# Mutating a minibinder against a CBS domain-containing protein

The target is a CBS domain-containing protein from Pseudomonadota.

Target sequence: MNTNLDRVMTANPACCTGDTPLRDVARMMVENDCGEIPVVDSRDSGRPVGVVTDRDIAVRMVAEGRDTASACASDCMSSPVTTVQNTASLADCAQAMEQNQIRRVVVVDDRGAVCGIVSQADIALAGHDRTTGEVVQQVSRPTAH

Starting minibinder: MESLFDILREYIDLSPSTVRRLLDEYYAEHGAEYLREALRRLEGEPNAYRYRRYIRRIRRALA

Co-folded model of the target and the binder:
């Protein structure tokens, strides 16, 4: 197996616990430039129990008129979480995403603790041949008006 | 290499670490002015909000 998962994934993603207030989860998304935060059972174990996405907050809280000011991650997280081992291939990750109709998977190490997160876009880009396109794009293009 | 602007427009929802690696690569190959041009083009898109995380990352890389 010739996996490049560790070169493609975001290592050691920001994580929260089920009792983390949603305001803090949303702030983590802003600070980390991401749309999802893994939820772990404890910071010591790092075992994933769910994922909160910005879409989850919009759809499950705001759209339903639920009070977000008093809500925590466990109130709107998706569970169980879809995970792959850090030894998985990129193809395994893509298959898991397709089968579960999700755009990201959480990566766990041999102890079952979160060690990464990878998106469908990350994998698609890793398989994309950019060399031919870049040569064409770097040649001056006529100015269009 | 495909242009940075085209990649970021085509591949929405790239993770922060992937974007950082792309920016490092294109900066090393083309320099800061190239990244400024990609930034200008993304900010000029009709729905520029969809690229807000990329825009923020490019600005940080240029700071």

All structures and effects on binding described here are computed predictions, plausible perhaps, but never measured.

## The central loop and its surroundings

Q: Binder Leu14, in the central loop between helices 1 and 2, rests against target Ala121 and Leu125. Is predicted binding gained or reduced with Leu14Phe?

A: Reduced. The candidate cannot be placed reliably on the target, so its contacts are unknown. The aromatic ring may be too bulky for a patch that suits leucine. The starting design remains the current lead.

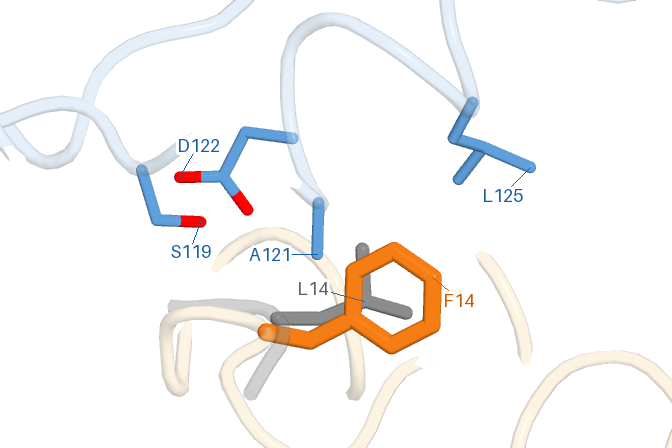
Leu14Phe, with the old side chain in gray, the new one in orange, and target Ser119, Ala121, Asp122 and Leu125 in blue. Throughout, dashed lines are the polar contacts of just the one model drawn; the discussion ignores those that don't recur across predictions.

Q: Glu25, on binder helix 2, forms a salt bridge with target Arg130. Does Glu25Leu reduce the binder's affinity?

A: Yes, it is predicted to, and no trustworthy binding arrangement emerges. Leucine has no charge to pair with arginine, so losing the salt bridge is the likely cost. Glu25 stays.

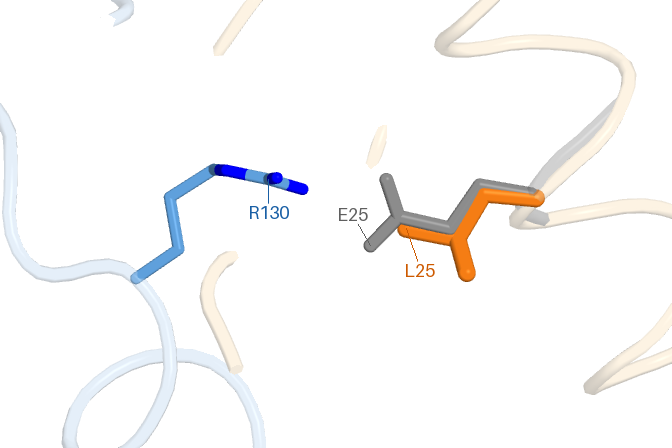
Glu25Leu beside target Arg130, with the candidate overlaid on the earlier design's pose.

Q: In the binder's central loop, Ser15 hydrogen-bonds to target Thr10 and Asp122, and its backbone also bonds to Asp122. Could Ser15Pro weaken the interaction?

A: Yes, it is expected to weaken it greatly, and the mutation is dropped. The modelled complex is too uncertain to read, but proline has neither a hydroxyl nor a backbone NH, so it probably forfeits serine's hydrogen bonds.

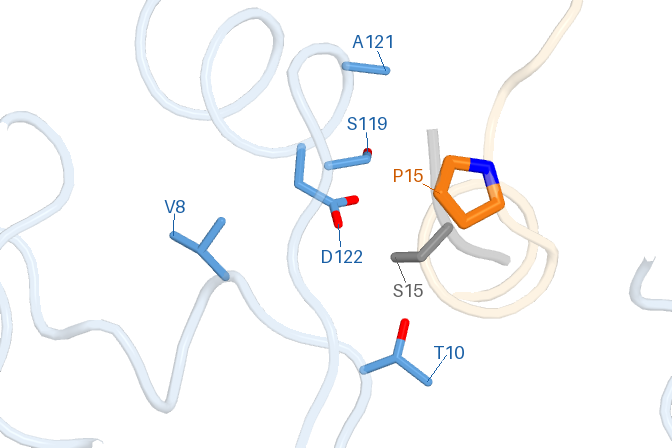
Ser15Pro among target Val8, Thr10, Ser119, Ala121 and Asp122.

Q: Ser3, in the binder's N-terminal loop, only grazes target Glu134. Is Ser3His best classified as affinity-enhancing, affinity-reducing or neutral?

A: Neutral, by prediction. The histidine finds no lasting partner, which suggests that this position lies outside the working interface. The current lead keeps its serine.

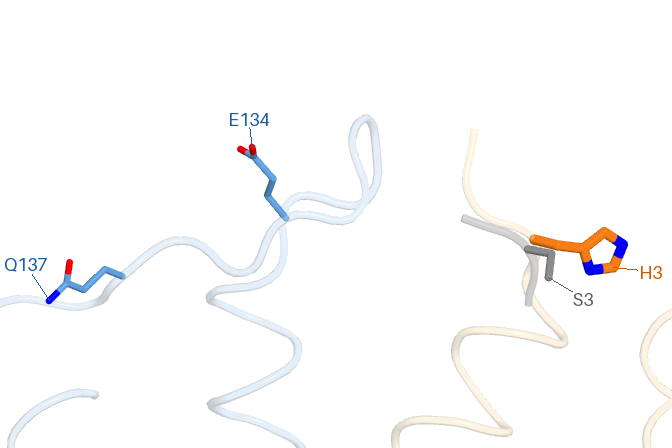
Ser3His with target Glu134 and Gln137.

Q: Ile7, on binder helix 1, lies against target Leu125 and Arg130. Suppose Ile7Met is swapped in. Would that be an upgrade for binding?

A: No, it is a predicted downgrade, with the binder's placement left in doubt. Methionine is also hydrophobic, but its longer, more flexible chain may fit less snugly than branched isoleucine. Ile7 is retained.

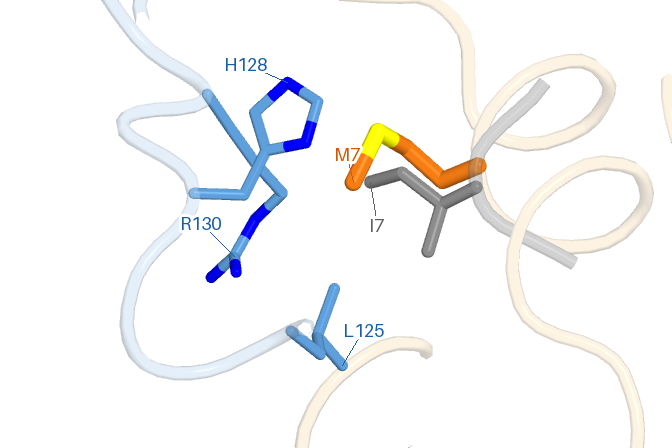
Ile7Met near target Leu125, His128 and Arg130.

Q: Imagine a binder that differs from the current lead only by Ser15His, replacing the loop serine that bonds to target Thr10 and Asp122. How would its affinity compare?

A: Its predicted affinity is far lower, and it is set aside. No dependable contacts can be read. Histidine keeps the backbone NH that proline lacks, so the side chain itself seems to matter: the site probably needs a small residue with a hydroxyl.

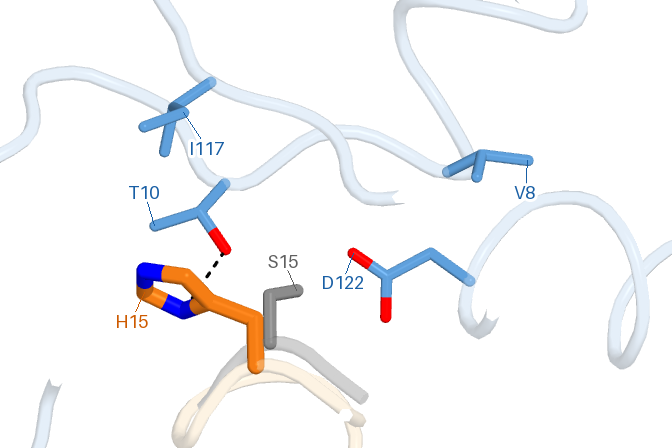
Ser15His among target Val8, Thr10, Ile117 and Asp122.

Q: Arg21, on binder helix 2, hydrogen-bonds to the backbone of target Arg7 and Val8. Is binding gained or reduced with Arg21Phe?

A: Computed binding is reduced, and the candidate settles into no convincing position. Arginine can donate hydrogen bonds to exposed backbone carbonyls, and a phenyl ring cannot, which may explain the loss. Arg21 stays.

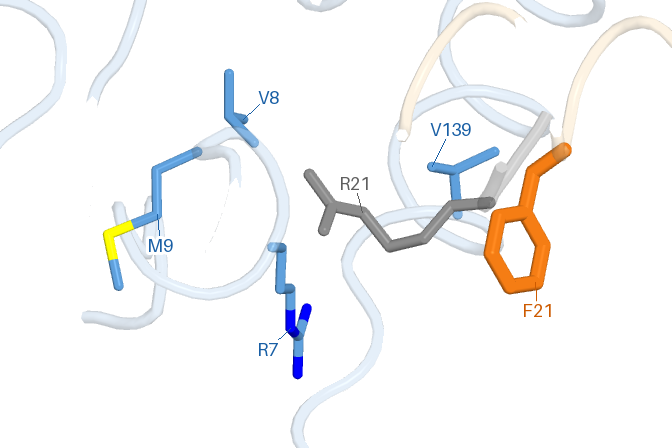
Arg21Phe with target Arg7, Val8, Met9 and Val139.

Q: Tyr11, in the binder's central loop, covers target Ala124, Leu125 and His128 and hydrogen-bonds to that histidine. Does Tyr11Gly reduce affinity?

A: Yes, the predicted drop is large, and the mutation is rejected. How this candidate would dock is unclear. Glycine removes the whole aromatic packing surface and may also loosen the loop that carries several other contact residues.

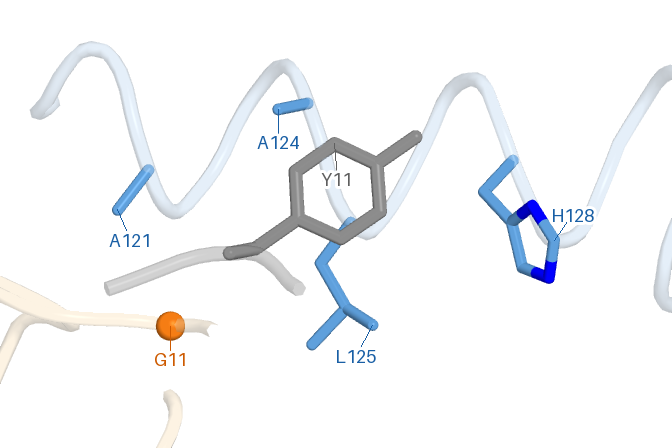
Tyr11Gly near target Ala121, Ala124, Leu125 and His128.

## Helix 4 and the target's acidic patch

Q: Arg52, on binder helix 4, makes only glancing contact with target Asp54. Could Arg52Tyr weaken the interaction?

A: Unlikely; it is predicted to stay similar. Tyrosine brushes the same aspartate just as lightly, although binder Arg53 loses its hydrogen bond to the backbone of target Cys34. Position 52 appears peripheral, and the starting design is still the current lead.

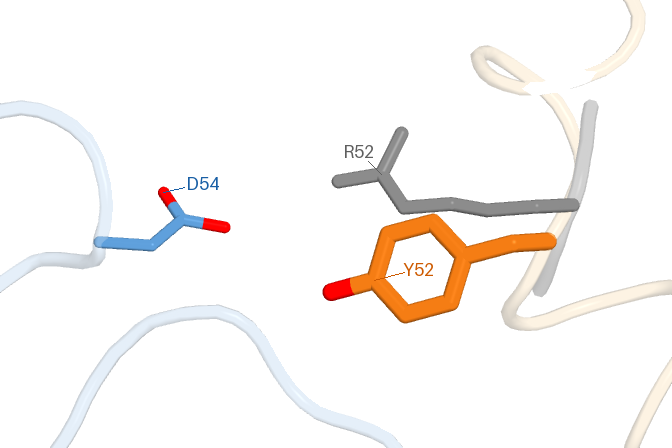
Arg52Tyr beside target Asp54.

Q: Arg57, on the same binder helix, sits against target Asp33 and forms a salt bridge with it. Is Arg57Gln affinity-enhancing, affinity-reducing or neutral?

A: Affinity-enhancing in the prediction, so this candidate becomes the current lead. Gln57 still touches target Asp33 without the salt bridge, and binder Tyr11 loses its hydrogen bond to target His128. These contacts do not explain the gain. One possibility is less crowding of positive charge, since binder Arg56 and Arg60 already pair with that aspartate.

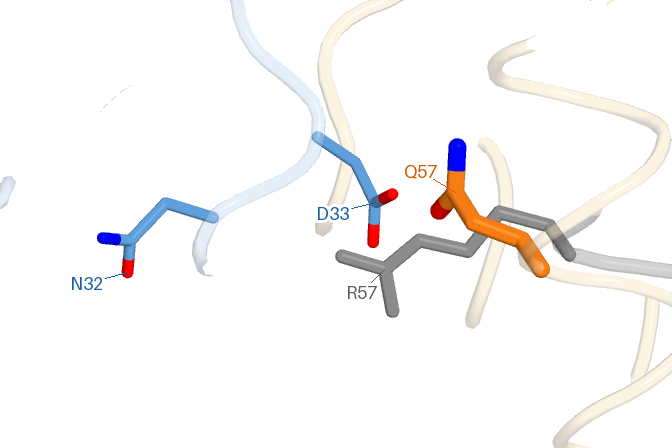
Arg57Gln with target Asn32 and Asp33.

Q: Binder Arg53, also on helix 4, leans on target Asp33 and Cys34, bonds to the Cys34 backbone and forms a salt bridge with Asp54. Suppose Arg53Tyr is swapped in. Would binding be upgraded?

A: No, the prediction is more of a wash. Tyr53 spreads over target Asp33, Cys34 and Gly35 and hydrogen-bonds to Asp54. Binder Arg60 gains a bond to the backbone of target Val30, while binder Glu2 loses its backbone bond to target Arg130 and binder Pro16 leaves target Asp33. Gains and losses plausibly cancel, and Arg53 stays.

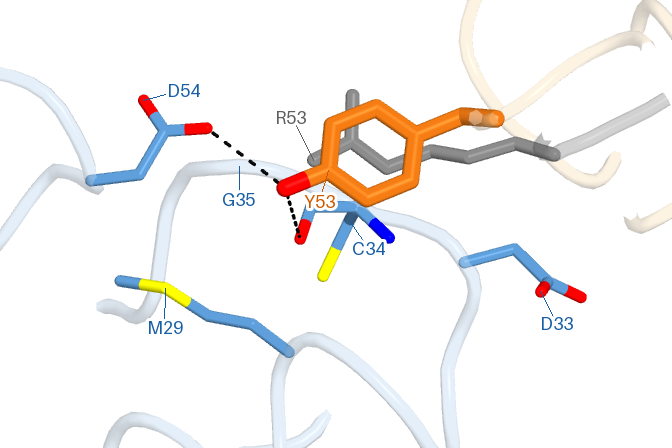
Arg53Tyr among target Met29, Asp33, Cys34, Gly35 and Asp54.

## The N-terminal edge

Q: Glu2, in the binder's N-terminal loop, hydrogen-bonds to target His128, pairs backbone to backbone with Arg130 and forms a salt bridge with Arg141. Imagine the current lead with only Glu2Pro added. How would its affinity compare?

A: It is expected to be lower, so Glu2 is kept. Proline holds no persistent contact, and binder Ile7 comes away from target Arg130, although binder Asp13 now touches target Arg104. Removing both the carboxylate and the backbone NH probably unfastens this end of the binder.

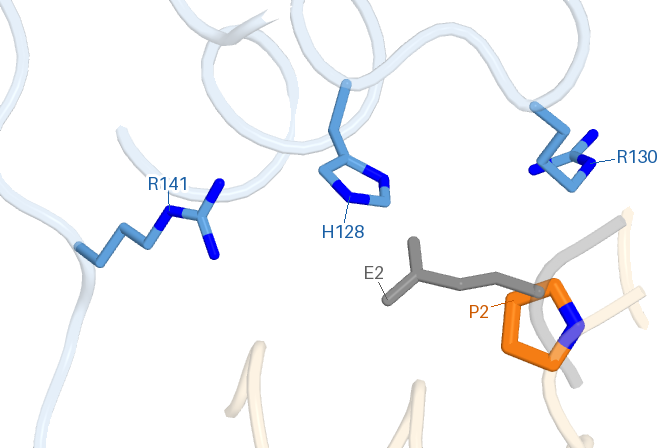
Glu2Pro with target His128, Arg130 and Arg141.

Q: Glu10, on binder helix 1, rests against target Arg141 and Pro142. Is binding gained or reduced with Glu10Lys?

A: Neither; predicted binding is about unchanged. Lysine lies against target His128 instead. Binder Tyr11 regains its hydrogen bond to that histidine, while binder Ile7 loses contact with target Leu125. Tolerance of a charge reversal suggests that charge matters little here. The mutation is not carried forward.

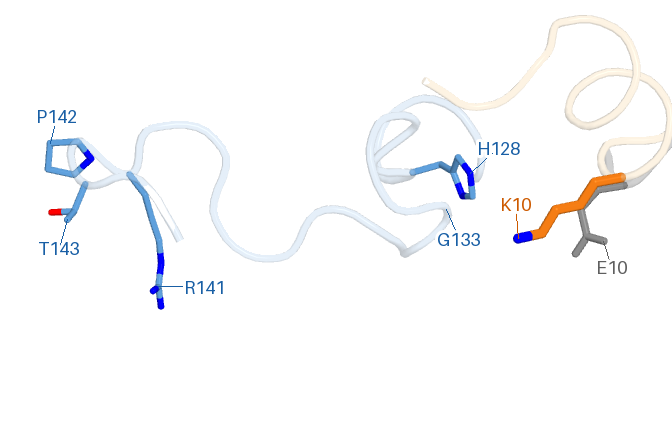
Glu10Lys near target His128, Gly133, Arg141, Pro142 and Thr143.

## The start of helix 2 and the flanks of the interface

Q: Ser17, near the start of binder helix 2, touches target Thr10 and hydrogen-bonds to it. Does Ser17Gly reduce affinity?

A: No, it raises predicted affinity greatly, and joins Arg57Gln in the current lead. Gly17 bonds to target Thr10 through its backbone. Binder Thr18 and Arg21 gain hydrogen bonds to the backbone of target Val8 and Met9, respectively, while binder Ser15 loses its bond to target Thr10. Removing the side chain probably lets the helix sit closer to the target.

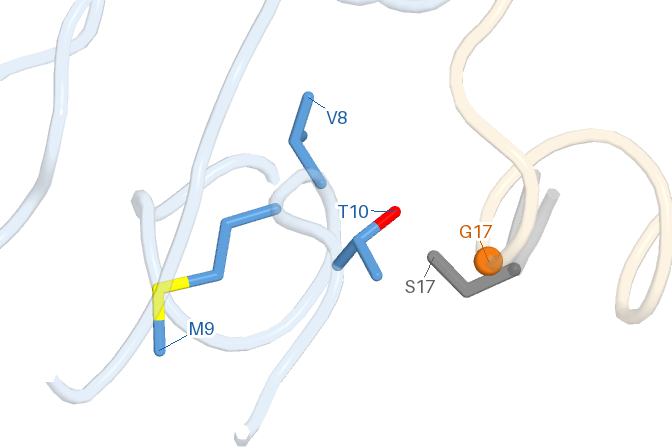
Ser17Gly beside target Val8, Met9 and Thr10.

Q: In the current lead, Ser3 of the N-terminal loop has no consistent contact with the target. Could Ser3Asp weaken the interaction?

A: Unlikely; modelled binding stays similar. The binder shifts on the target, but aspartate finds no stable partner. As with histidine here, the side chain seems to contribute little, and the current lead is unchanged.

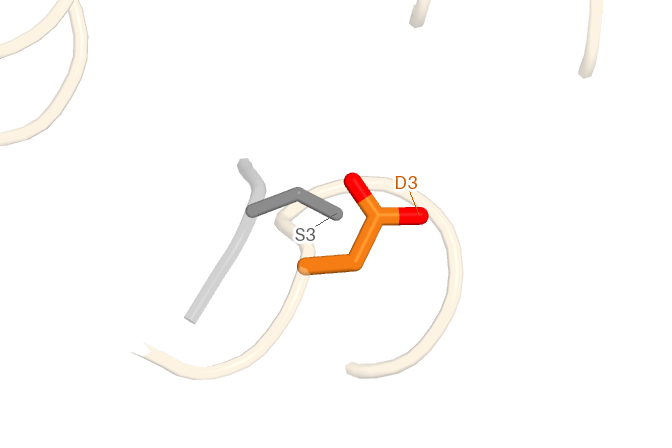
Ser3Asp, with no target residue close enough to be drawn.

Q: Binder Ser15, just before helix 2, now bonds to target Asp122 through both its side chain and its backbone. Is Ser15Thr affinity-enhancing, affinity-reducing or neutral?

A: It is predicted to enhance affinity, and is added to the current lead. Threonine keeps the bonds to target Asp122, nestles against it and restores the hydrogen bond to target Thr10. Unlike proline or histidine, it preserves serine's bonding groups, and its extra methyl probably improves the fit.

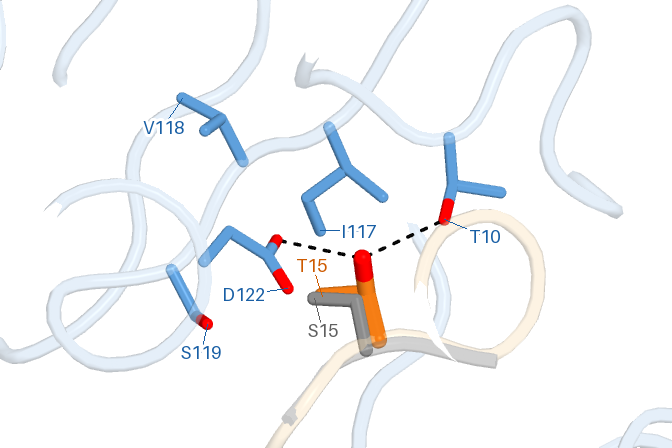
Ser15Thr among target Thr10, Ile117, Val118, Ser119 and Asp122.

Q: On binder helix 4, Arg53 still contacts target Asp33 and Cys34 and pairs with Asp54. Suppose Arg53Trp is swapped in. Would that be an upgrade?

A: No, predicted binding is much the same. Tryptophan reaches across target Met29, Val30, Asp33, Cys34 and Gly35 and hydrogen-bonds to Asp54, while binder Glu2 gains packing against target His128. As with tyrosine, broader packing may merely make up for the lost salt bridge and backbone bond. Arg53 is retained.

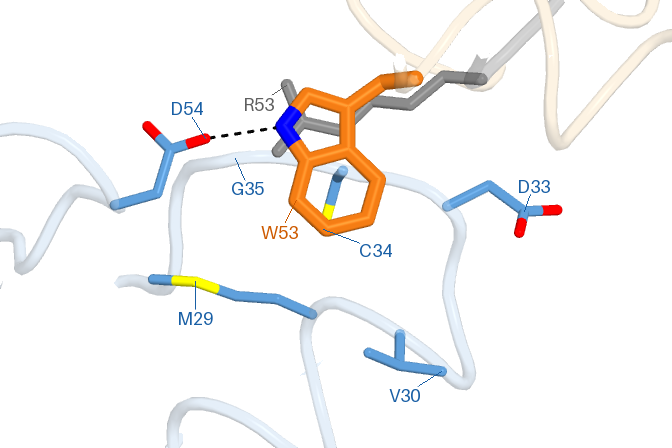
Arg53Trp among target Met29, Val30, Asp33, Cys34, Gly35 and Asp54.

## The whole interface

The best design overall is Ser15Thr/Ser17Gly/Arg57Gln. It is predicted to bind far better than the starting design, and its interface is modelled with confidence.

Final sequence: MESLFDILREYIDLTPGTVRRLLDEYYAEHGAEYLREALRRLEGEPNAYRYRRYIRQIRRALA

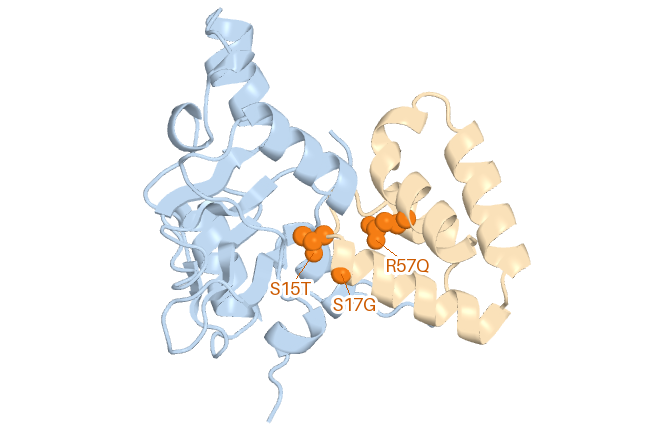
The final complex, with the target in pale blue, the binder in pale orange and the side chains changed by Ser15Thr/Ser17Gly/Arg57Gln as orange spheres.

The predictions favor a close polar fit where the binder's central loop enters helix 2. Position 15 needs a small hydroxyl-bearing residue facing target Thr10 and Asp122, with threonine the best of those tried, and position 17 does better with glycine than serine. Binder Thr18 and Arg21 supply hydrogen bonds to the nearby target backbone. Binder Asp13 pairs with target Arg103 and Arg104, though its importance is untested.

Around target Leu125, the predictions favor the binder's existing hydrophobic shapes: branched Ile7, aromatic Tyr11 and aliphatic Leu14. Beside them, acidic Glu2 and Glu25 of the binder hold the region of target His128 and Arg130. On helix 4, binder Arg56 and Arg60 pair with target Asp33, and neutral glutamine is preferred to another arginine at 57. Position 53 accepts arginine, tyrosine or tryptophan, all large and able to bond to target Asp54, while the mutations tried at binder positions 3, 10 and 52 make little difference.

The predictions argue most strongly against proline or histidine at binder position 15 and glycine at 11. They also disfavor proline at 2, methionine at 7, phenylalanine at 14, and hydrophobic replacements for the binder's Arg21 and Glu25.